The target is the DivIVA domain-containing protein from Nonomuraea.

Target sequence: MRSGYDPAEVDALIGRIESTLGRGMPTVEPVTADDVRRATFRAKRGGYVETAVDFALEAFVVALETQAKRPVRLAMAEPTGEMLREEWFETQAARVERVAFRPGRMGTGYNEDEIDAFLDRIVATLRGTTDFPVTAKEVRAAKFSTVLFRSGYLIADVDSFLAGIADVLEQRR

Starting minibinder sequence: SFFKLIFEVVEQILKEFKNSSPRRKKYIAKEFGKELKKILSSNPSDEEFKKKLEEIKKEVEELLKR

Computed backbone of the complex, before any changes:
């Protein structure tokens, strides 16, 4: 029997999420989307399949964000000290890791593999874990193949996201 | 808790899109979450929840075919 996430720990978090979302019972400390993103679970034989739990929690994060009117948490507003810069860049790296794009339409989508590989380079850059960091200039100049017979990623969503990331990378310097 | 029903649907969905690109998977999870929130905020019976959850699964499966 393979290891998975401890069912008791997952069930406890899910109970808090369900209470927060729609059972109308306020808790002393309602769970936030960030609490769910940061949650970790112990491994246990016969536990829940990790990829299924991760998928479900991503869905709950969306539900929590649409219930709480979440302000745009753009880093441009908030880092005020040198110690906070590393946390801010990690926040941006996590944002790049979790971003999703709408599907493209009739040959108007970017090649998904090209975009994902480029975003992985950006994550490594923001975390300082690459010998070949991506620059803001590179992001602004990037060109990607479009796809036929598949949806790909919606070009407008990708371009808008990358423009914001170029600004983040300029601040990294 | 509705979690066991959600978890069973998610496992079935994951078998169908294990080869999808990472950010396509995240898009699908986000769409599933939007529909799930609508269902949960209507405070459904267990029967209504099961029915609506199957409808969402079919919608997600259609997204996977694109």
């Amino acid at each position: 029997m393979r290891s998975g996430y401890d069912p008791a720990e997952v069930d406890a978090l899910i109970g808090r999420i369900e209470s927060t979302l729609g059972r109308g019972m306020p808790t002393v400390e309602p769970v936030t989307a960030d609490d769910v993103r940061r949650a970790t679970f112990r491994a246990k034989r016969g536990g829940y399949v990790e990829t299924a739990v991760d998928f479900a929690l991503e869905a709950f994060v969306v539900a929590l964000e649409t219930q709480a009117k979440r302000p745009v948490r753009l880093a441009m507003a908030e880092p005020t000290g040198e110690m906070l810069r590393e946390e801010w860049f990690e926040t941006q790296a996590a944002r790049v890791e979790r971003v999703a794009f709408r599907p493209g339409r009739m040959g108007t989508g970017y090649n998904e593999d090209e975009i994902d590989a480029f975003l992985d380079r950006i994550v490594a850059t923001l975390r300082g874990t690459t010998d070949f960091p991506v620059t803001a200039k590179e992001v602004r100049a990037a060109k990607f193949s479009t796809v036929l017979f598949r949806s790909g990623y919606l070009i407008a969503d990708v371009d808008s996201f990358l423009a914001g990331i170029a600004d983040v990378l300029e601040q990294r310097r | 808790s509705f979690f066991k029903l959600i978890f069973e649907v998610v496992e079935q969905i994951l078998k169908e899109f294990k080869n999808s690109s990472p950010r396509r998977k995240k898009y699908i999870a986000k769409e599933f979450g939007k529909e799930l929130k609508k269902i949960l905020s209507s405070n459904p019976s267990d029967e209504e929840f099961k029915k609506k959850l199957e409808e969402i699964k079919k919608e997600v499966e259609e997204l996977l075919k694109r």

Every structure and change in binding described here is a computed prediction, not a measurement.

## Design 1

Is mutating the binder's phenylalanine 3 to tyrosine and arginine 24 to tyrosine neutral for binding? Yes, the prediction is about level, and the parent sequence stays.

Phe3 lies against target Val10, Ile14 and Tyr48, whereas Tyr3 meets target Asp11 and Ile14 and hydrogen-bonds to Glu18. Replacing Arg24 removes a salt bridge to target Glu112 and a hydrogen bond to Ser151. The binder shifts, and gains may offset losses.

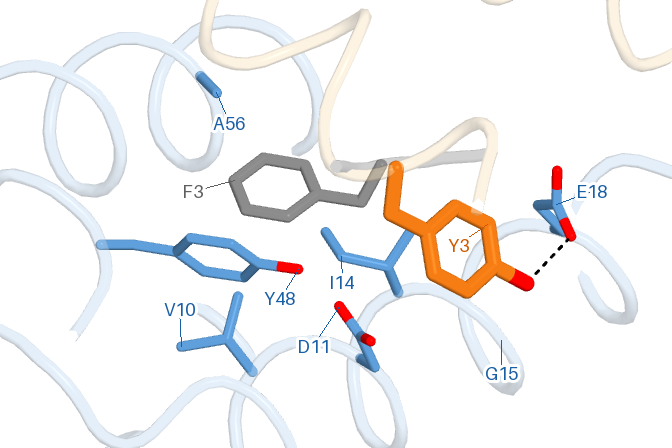
Phenylalanine 3 to tyrosine near target Ile14 and Glu18, with the old side chain gray, the new one orange and target residues blue. These views use one predicted model apiece and draw its polar contacts as dashes; a bond that most other predictions lack is treated as absent in the text.

## Design 2

Does serine 1 to aspartate loosen the binder's hold? Yes, the predicted hold is weaker.

Ser1 only grazes target Glu18. Aspartate might repel that carboxylate, but the variant cannot be placed reliably enough to tell.

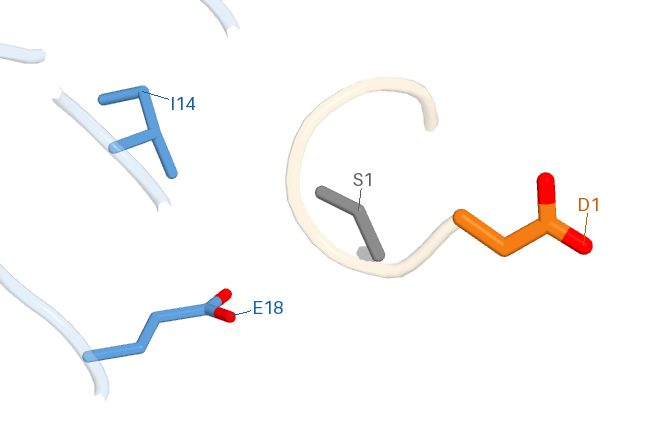
Serine 1 to aspartate beside target Ile14 and Glu18.

## Design 3

Is binding diminished with tyrosine 27 to phenylalanine and lysine 34 to valine? Yes, predicted binding is diminished.

In the binder's second helix, Tyr27 rests on target Phe101, Arg102 and Pro103, while Lys34 brushes target Val62. The variant's position is uncertain, and either the missing hydroxyl or valine's poorer fit to a helix could matter.

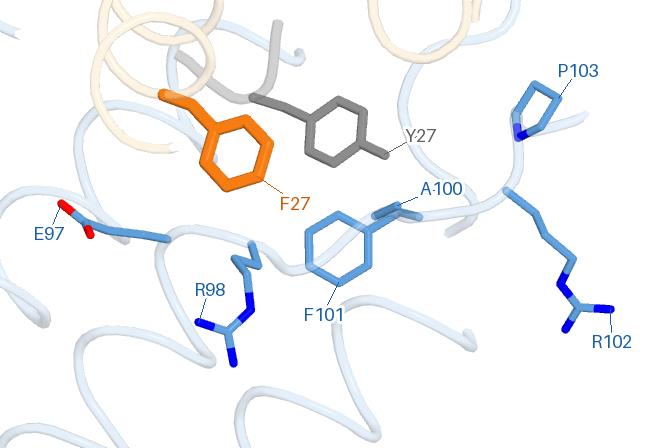
Tyrosine 27 to phenylalanine near target Phe101, Arg102 and Pro103.

## Design 4

Is a variant with arginine 23 to leucine, lysine 37 to arginine and arginine 66 to tyrosine worth pursuing? No, it is expected to bind worse.

Binder Arg23 lies against target Val99, Leu119 and Tyr153, forms salt bridges with Asp116 and Asp120, and hydrogen-bonds to the Val96 backbone. Binder Lys37 contacts target Ala63, Thr66 and Gln67, while binder Arg66 hardly reaches the target. No dependable complex emerges. Losing the charge at 23 is a plausible cause, though not isolated.

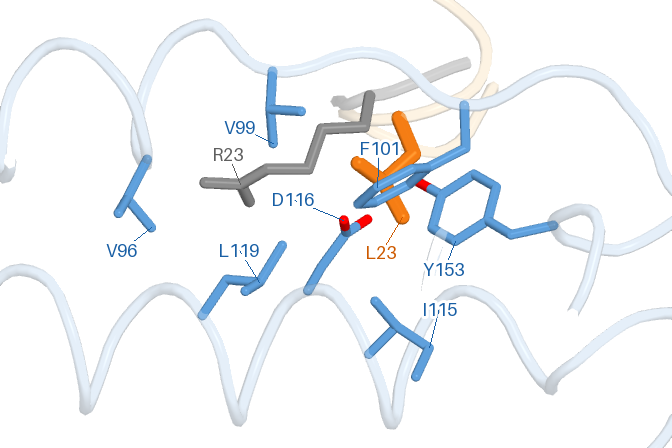
Arginine 23 to leucine, overlaid on the parent's pose, near target Asp116, Leu119 and Tyr153.

## Design 5

Does arginine 23 to glutamate reduce binding? Yes, it reduces predicted binding.

The variant finds no convincing placement. In the parent's arrangement, glutamate would face target Asp116 and Asp120, probably turning attraction into repulsion.

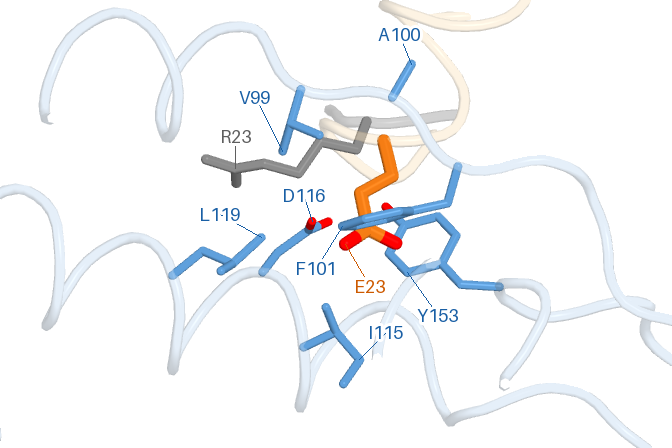
Arginine 23 to glutamate, overlaid on the parent's pose, near target Val99 and Asp116.

## Design 6

Is binding lost with serine 1 to arginine, valine 10 to leucine and lysine 30 to methionine? Yes, computed binding declines.

Ser1 sits at the interface's edge, Val10 meets target Ala52 and Phe55, and Lys30 lies along target Val62 and Ala100. Without trustworthy new contacts, the decline cannot be assigned to one mutation.

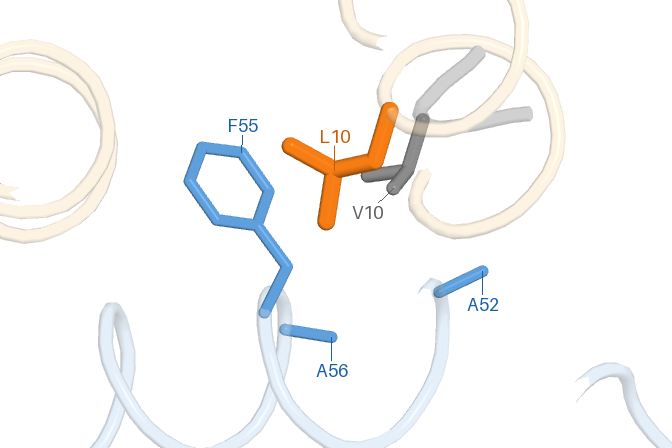
Valine 10 to leucine near target Ala52, Phe55 and Ala56.

## Design 7

Is arginine 23 to tyrosine a neutral change? No, it is predicted to be detrimental.

How this variant docks is unclear. A ring could offer packing, but no salt bridges to the target's aspartates. All three replacements of binder Arg23 fit the idea that this pocket favors a long, positive side chain.

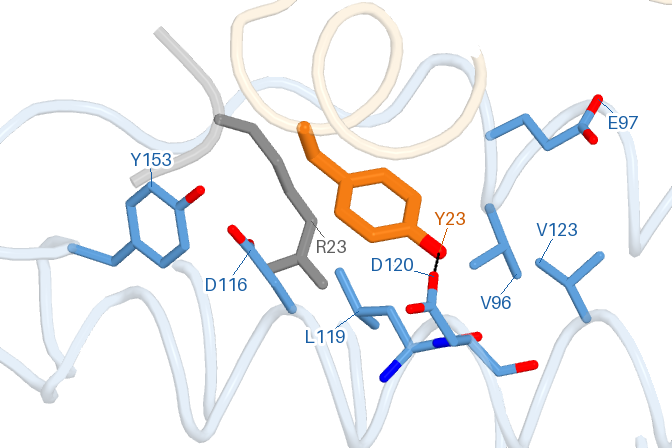
Arginine 23 to tyrosine near target Asp116, Asp120 and Tyr153.

## Design 8

Does serine 21 to aspartate weaken the hold on the target? Yes, the modelled hold is reduced.

Ser21, in the loop before the binder's second helix, hydrogen-bonds to target Glu112. Aspartate replaces that donor with a like charge, a likely penalty, although its own contacts are unresolved.

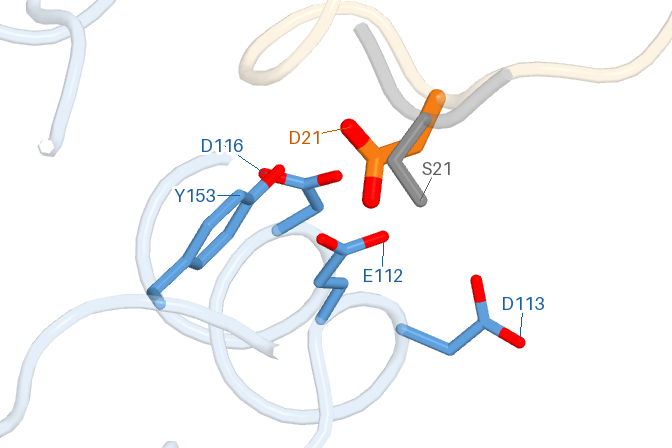
Serine 21 to aspartate, overlaid on the parent's pose, near target Glu112, Asp113 and Asp116.

## Design 9

Is binding diminished with alanine 29 to glycine and glutamate 55 to lysine? Yes, it is predicted to fall.

Ala29 nestles against target Phe55 and Glu58, while binder Glu55, in the third helix, makes no lasting target contact. Glycine may cost packing and helix stability, but the complex is uncertain and the charge reversal could also contribute.

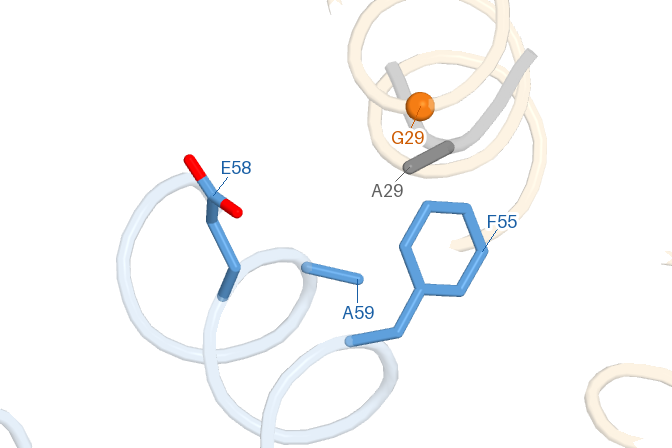
Alanine 29 to glycine near target Phe55, Glu58 and Ala59.

## Design 10

Is leucine 36 to alanine worth pursuing for binding? No, it is predicted to bind worse.

Leu36 leans on target Phe60. No reliable arrangement is found for the variant, but alanine is probably too short to cover that ring.

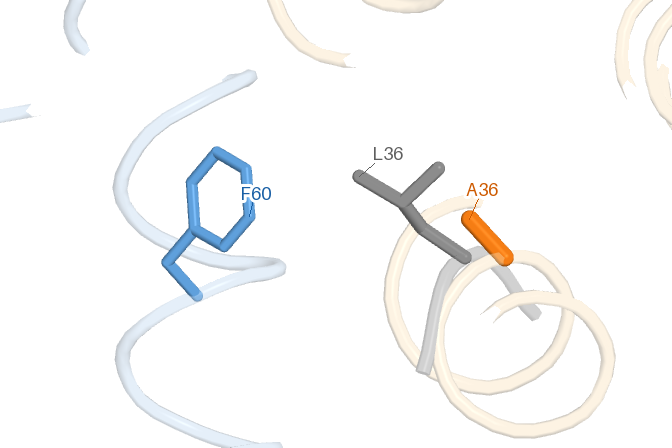
Leucine 36 to alanine beside target Phe60.

## Design 11

Do proline 22 to alanine and arginine 24 to methionine reduce binding? Yes, computed binding drops.

Pro22 skims target Asp116 and Tyr153, and Arg24 pairs with target Glu112. Methionine cannot keep that salt bridge, yet design 1 loses it with little net change. With the variant's placement in doubt, the cause remains open.

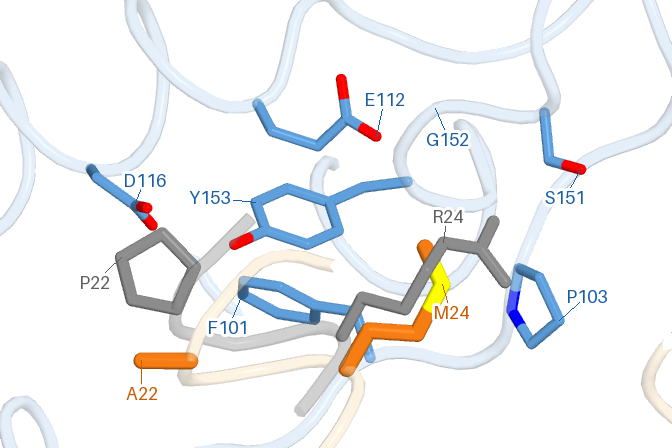
Proline 22 to alanine and arginine 24 to methionine near target Glu112, Asp116 and Tyr153.

## Design 12

Is binding lost with leucine 40 to tyrosine? No, a large gain is predicted, and this becomes the parent sequence.

Leu40, late in the second helix, scarcely reaches target Leu21, Gly22 and Phe60. Tyr40 presses against target Glu18, Leu21, Arg23 and Phe60 and hydrogen-bonds to Glu18. The larger ring appears to fill unused space while its hydroxyl finds a polar partner. Nearby, the target's Arg23 trades a hydrogen bond with binder Asn43 for a salt bridge with binder Asp46.

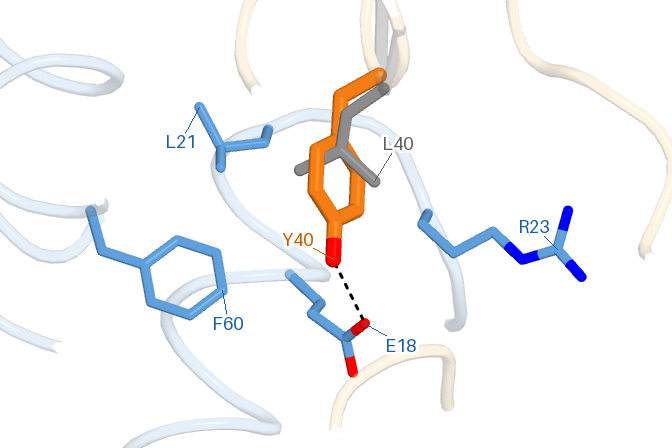
Leucine 40 to tyrosine among target Glu18, Leu21, Arg23 and Phe60.

## Design 13

Is combining phenylalanine 7 to tyrosine, proline 22 to lysine and lysine 26 to arginine neutral? No, it is predicted to be beneficial, and all three enter the parent sequence.

Tyr7 keeps the ring's contacts with target Tyr48 and Ala52 and adds a hydrogen bond to the Val49 backbone. Where proline made little contact, Lys22 forms a salt bridge with target Asp120, and its backbone bonds to Asp116. Arg26 retains lysine's salt bridge to target Glu58 and adds a hydrogen bond to the Glu97 backbone, despite the like charge of target Arg98 nearby. Any of these polar additions could contribute.

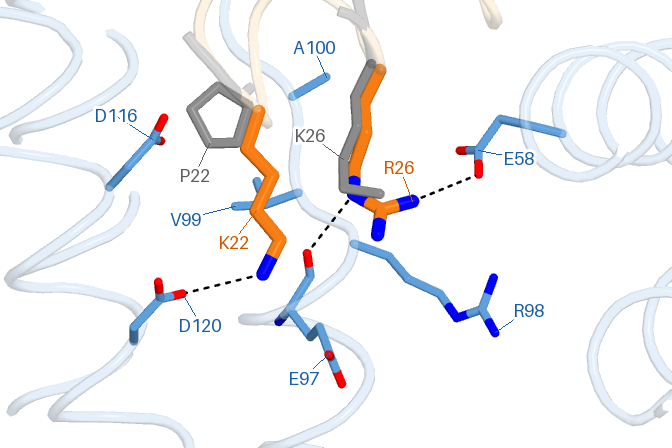
Lysine 26 to arginine and proline 22 to lysine near target Glu58, Glu97, Arg98 and Asp120.

## Design 14

Do isoleucine 6 to valine, lysine 25 to isoleucine and alanine 29 to valine loosen the hold? No, the predicted hold is about the same, and the parent sequence is kept.

Binder positions 6 and 25 make little contact before or after. Val29 keeps target Phe55 and Glu58 and adds Ala59. Elsewhere, small gains come with losses, including binder Arg26's bond to target Glu97, so the effects may cancel.

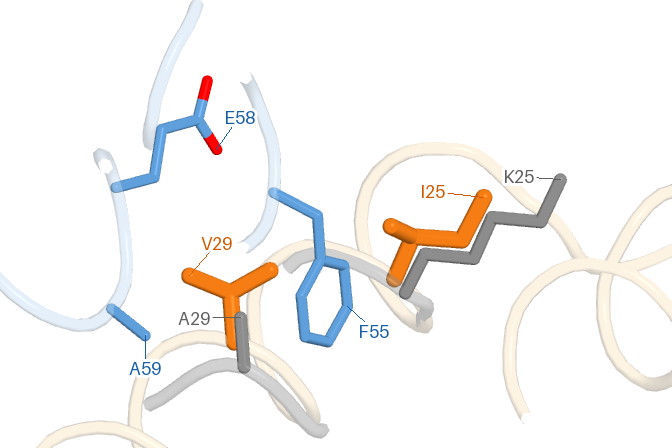
Alanine 29 to valine and lysine 25 to isoleucine near target Phe55, Glu58 and Ala59.

## Design 15

Is binding diminished with phenylalanine 3 to tyrosine and arginine 26 to glutamate? Yes, predicted binding is greatly diminished.

Glu26 gains a salt bridge with target Arg98, but loses the Glu97 bond and puts a like charge beside Glu58, formerly a partner. Tyr3 keeps phenylalanine's packing and adds target Ala56, while binder Ser1 and Phe2 lose their hydrogen bonds to target Glu18. The charge reversal seems the likelier cause, though neither mutation is tested alone.

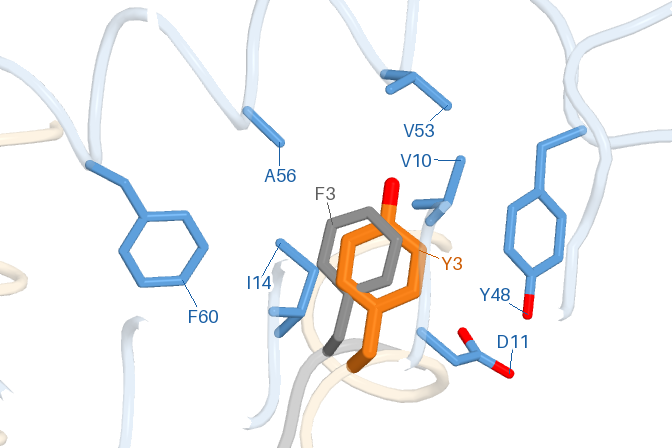
Phenylalanine 3 to tyrosine near target Val10, Ile14, Tyr48 and Ala56.

## Design 16

Is a variant with valine 10 to isoleucine and phenylalanine 17 to methionine worth pursuing? Yes, it is expected to bind better, and both mutations are kept.

Ile10 retains valine's contacts with target Ala52 and Phe55 and reaches Ala56. Neither Phe17 nor Met17 steadily touches the target here. Binder Phe3 also gains target Ala56, and binder Ile13 gains target Phe55, suggesting a snugger first helix, though either mutation could be responsible. Leucine at 10 belongs to the poorer design 6, so shape or accompanying mutations may matter as well as size.

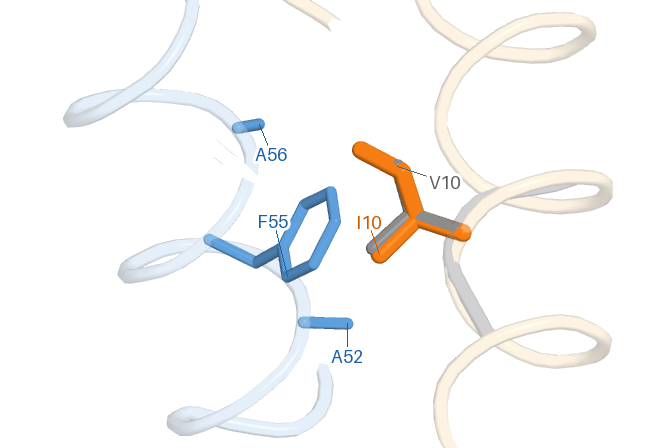
Valine 10 to isoleucine near target Ala52, Phe55 and Ala56.

## What the target favors

Design 16 is the best overall, predicted to bind far better than the start. It carries Tyr7, Ile10, Met17, Lys22, Arg26 and Tyr40.

Final sequence: SFFKLIYEVIEQILKEMKNSSKRRKRYIAKEFGKELKKIYSSNPSDEEFKKKLEEIKKEVEELLKR

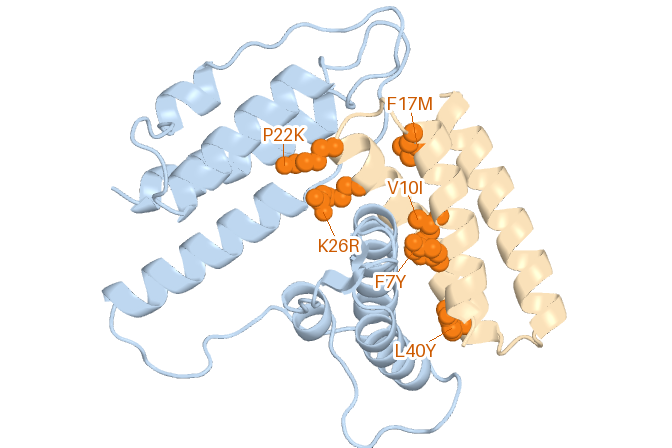
The final complex, with the target pale blue, the binder pale orange and side chains that differ from the start as orange spheres.

The predictions favor hydrophobic side chains at binder positions 3, 7, 10, 14, 32 and 36, covering the target surface around Tyr48, Phe55 and Phe60. Tyrosine suits places where its ring packs and its hydroxyl finds a partner, most clearly binder position 40 and possibly 7. Alanine or valine fits at 29.

They also favor positive side chains facing the target's acids: binder Arg23 above all, toward target Asp116 and Asp120, with binder Lys22 beside it and binder Arg26 toward target Glu58.

They disfavor acidic residues at binder positions 1, 21, 23 and probably 26, removing the charge at 23, and trimming binder Leu36 to alanine.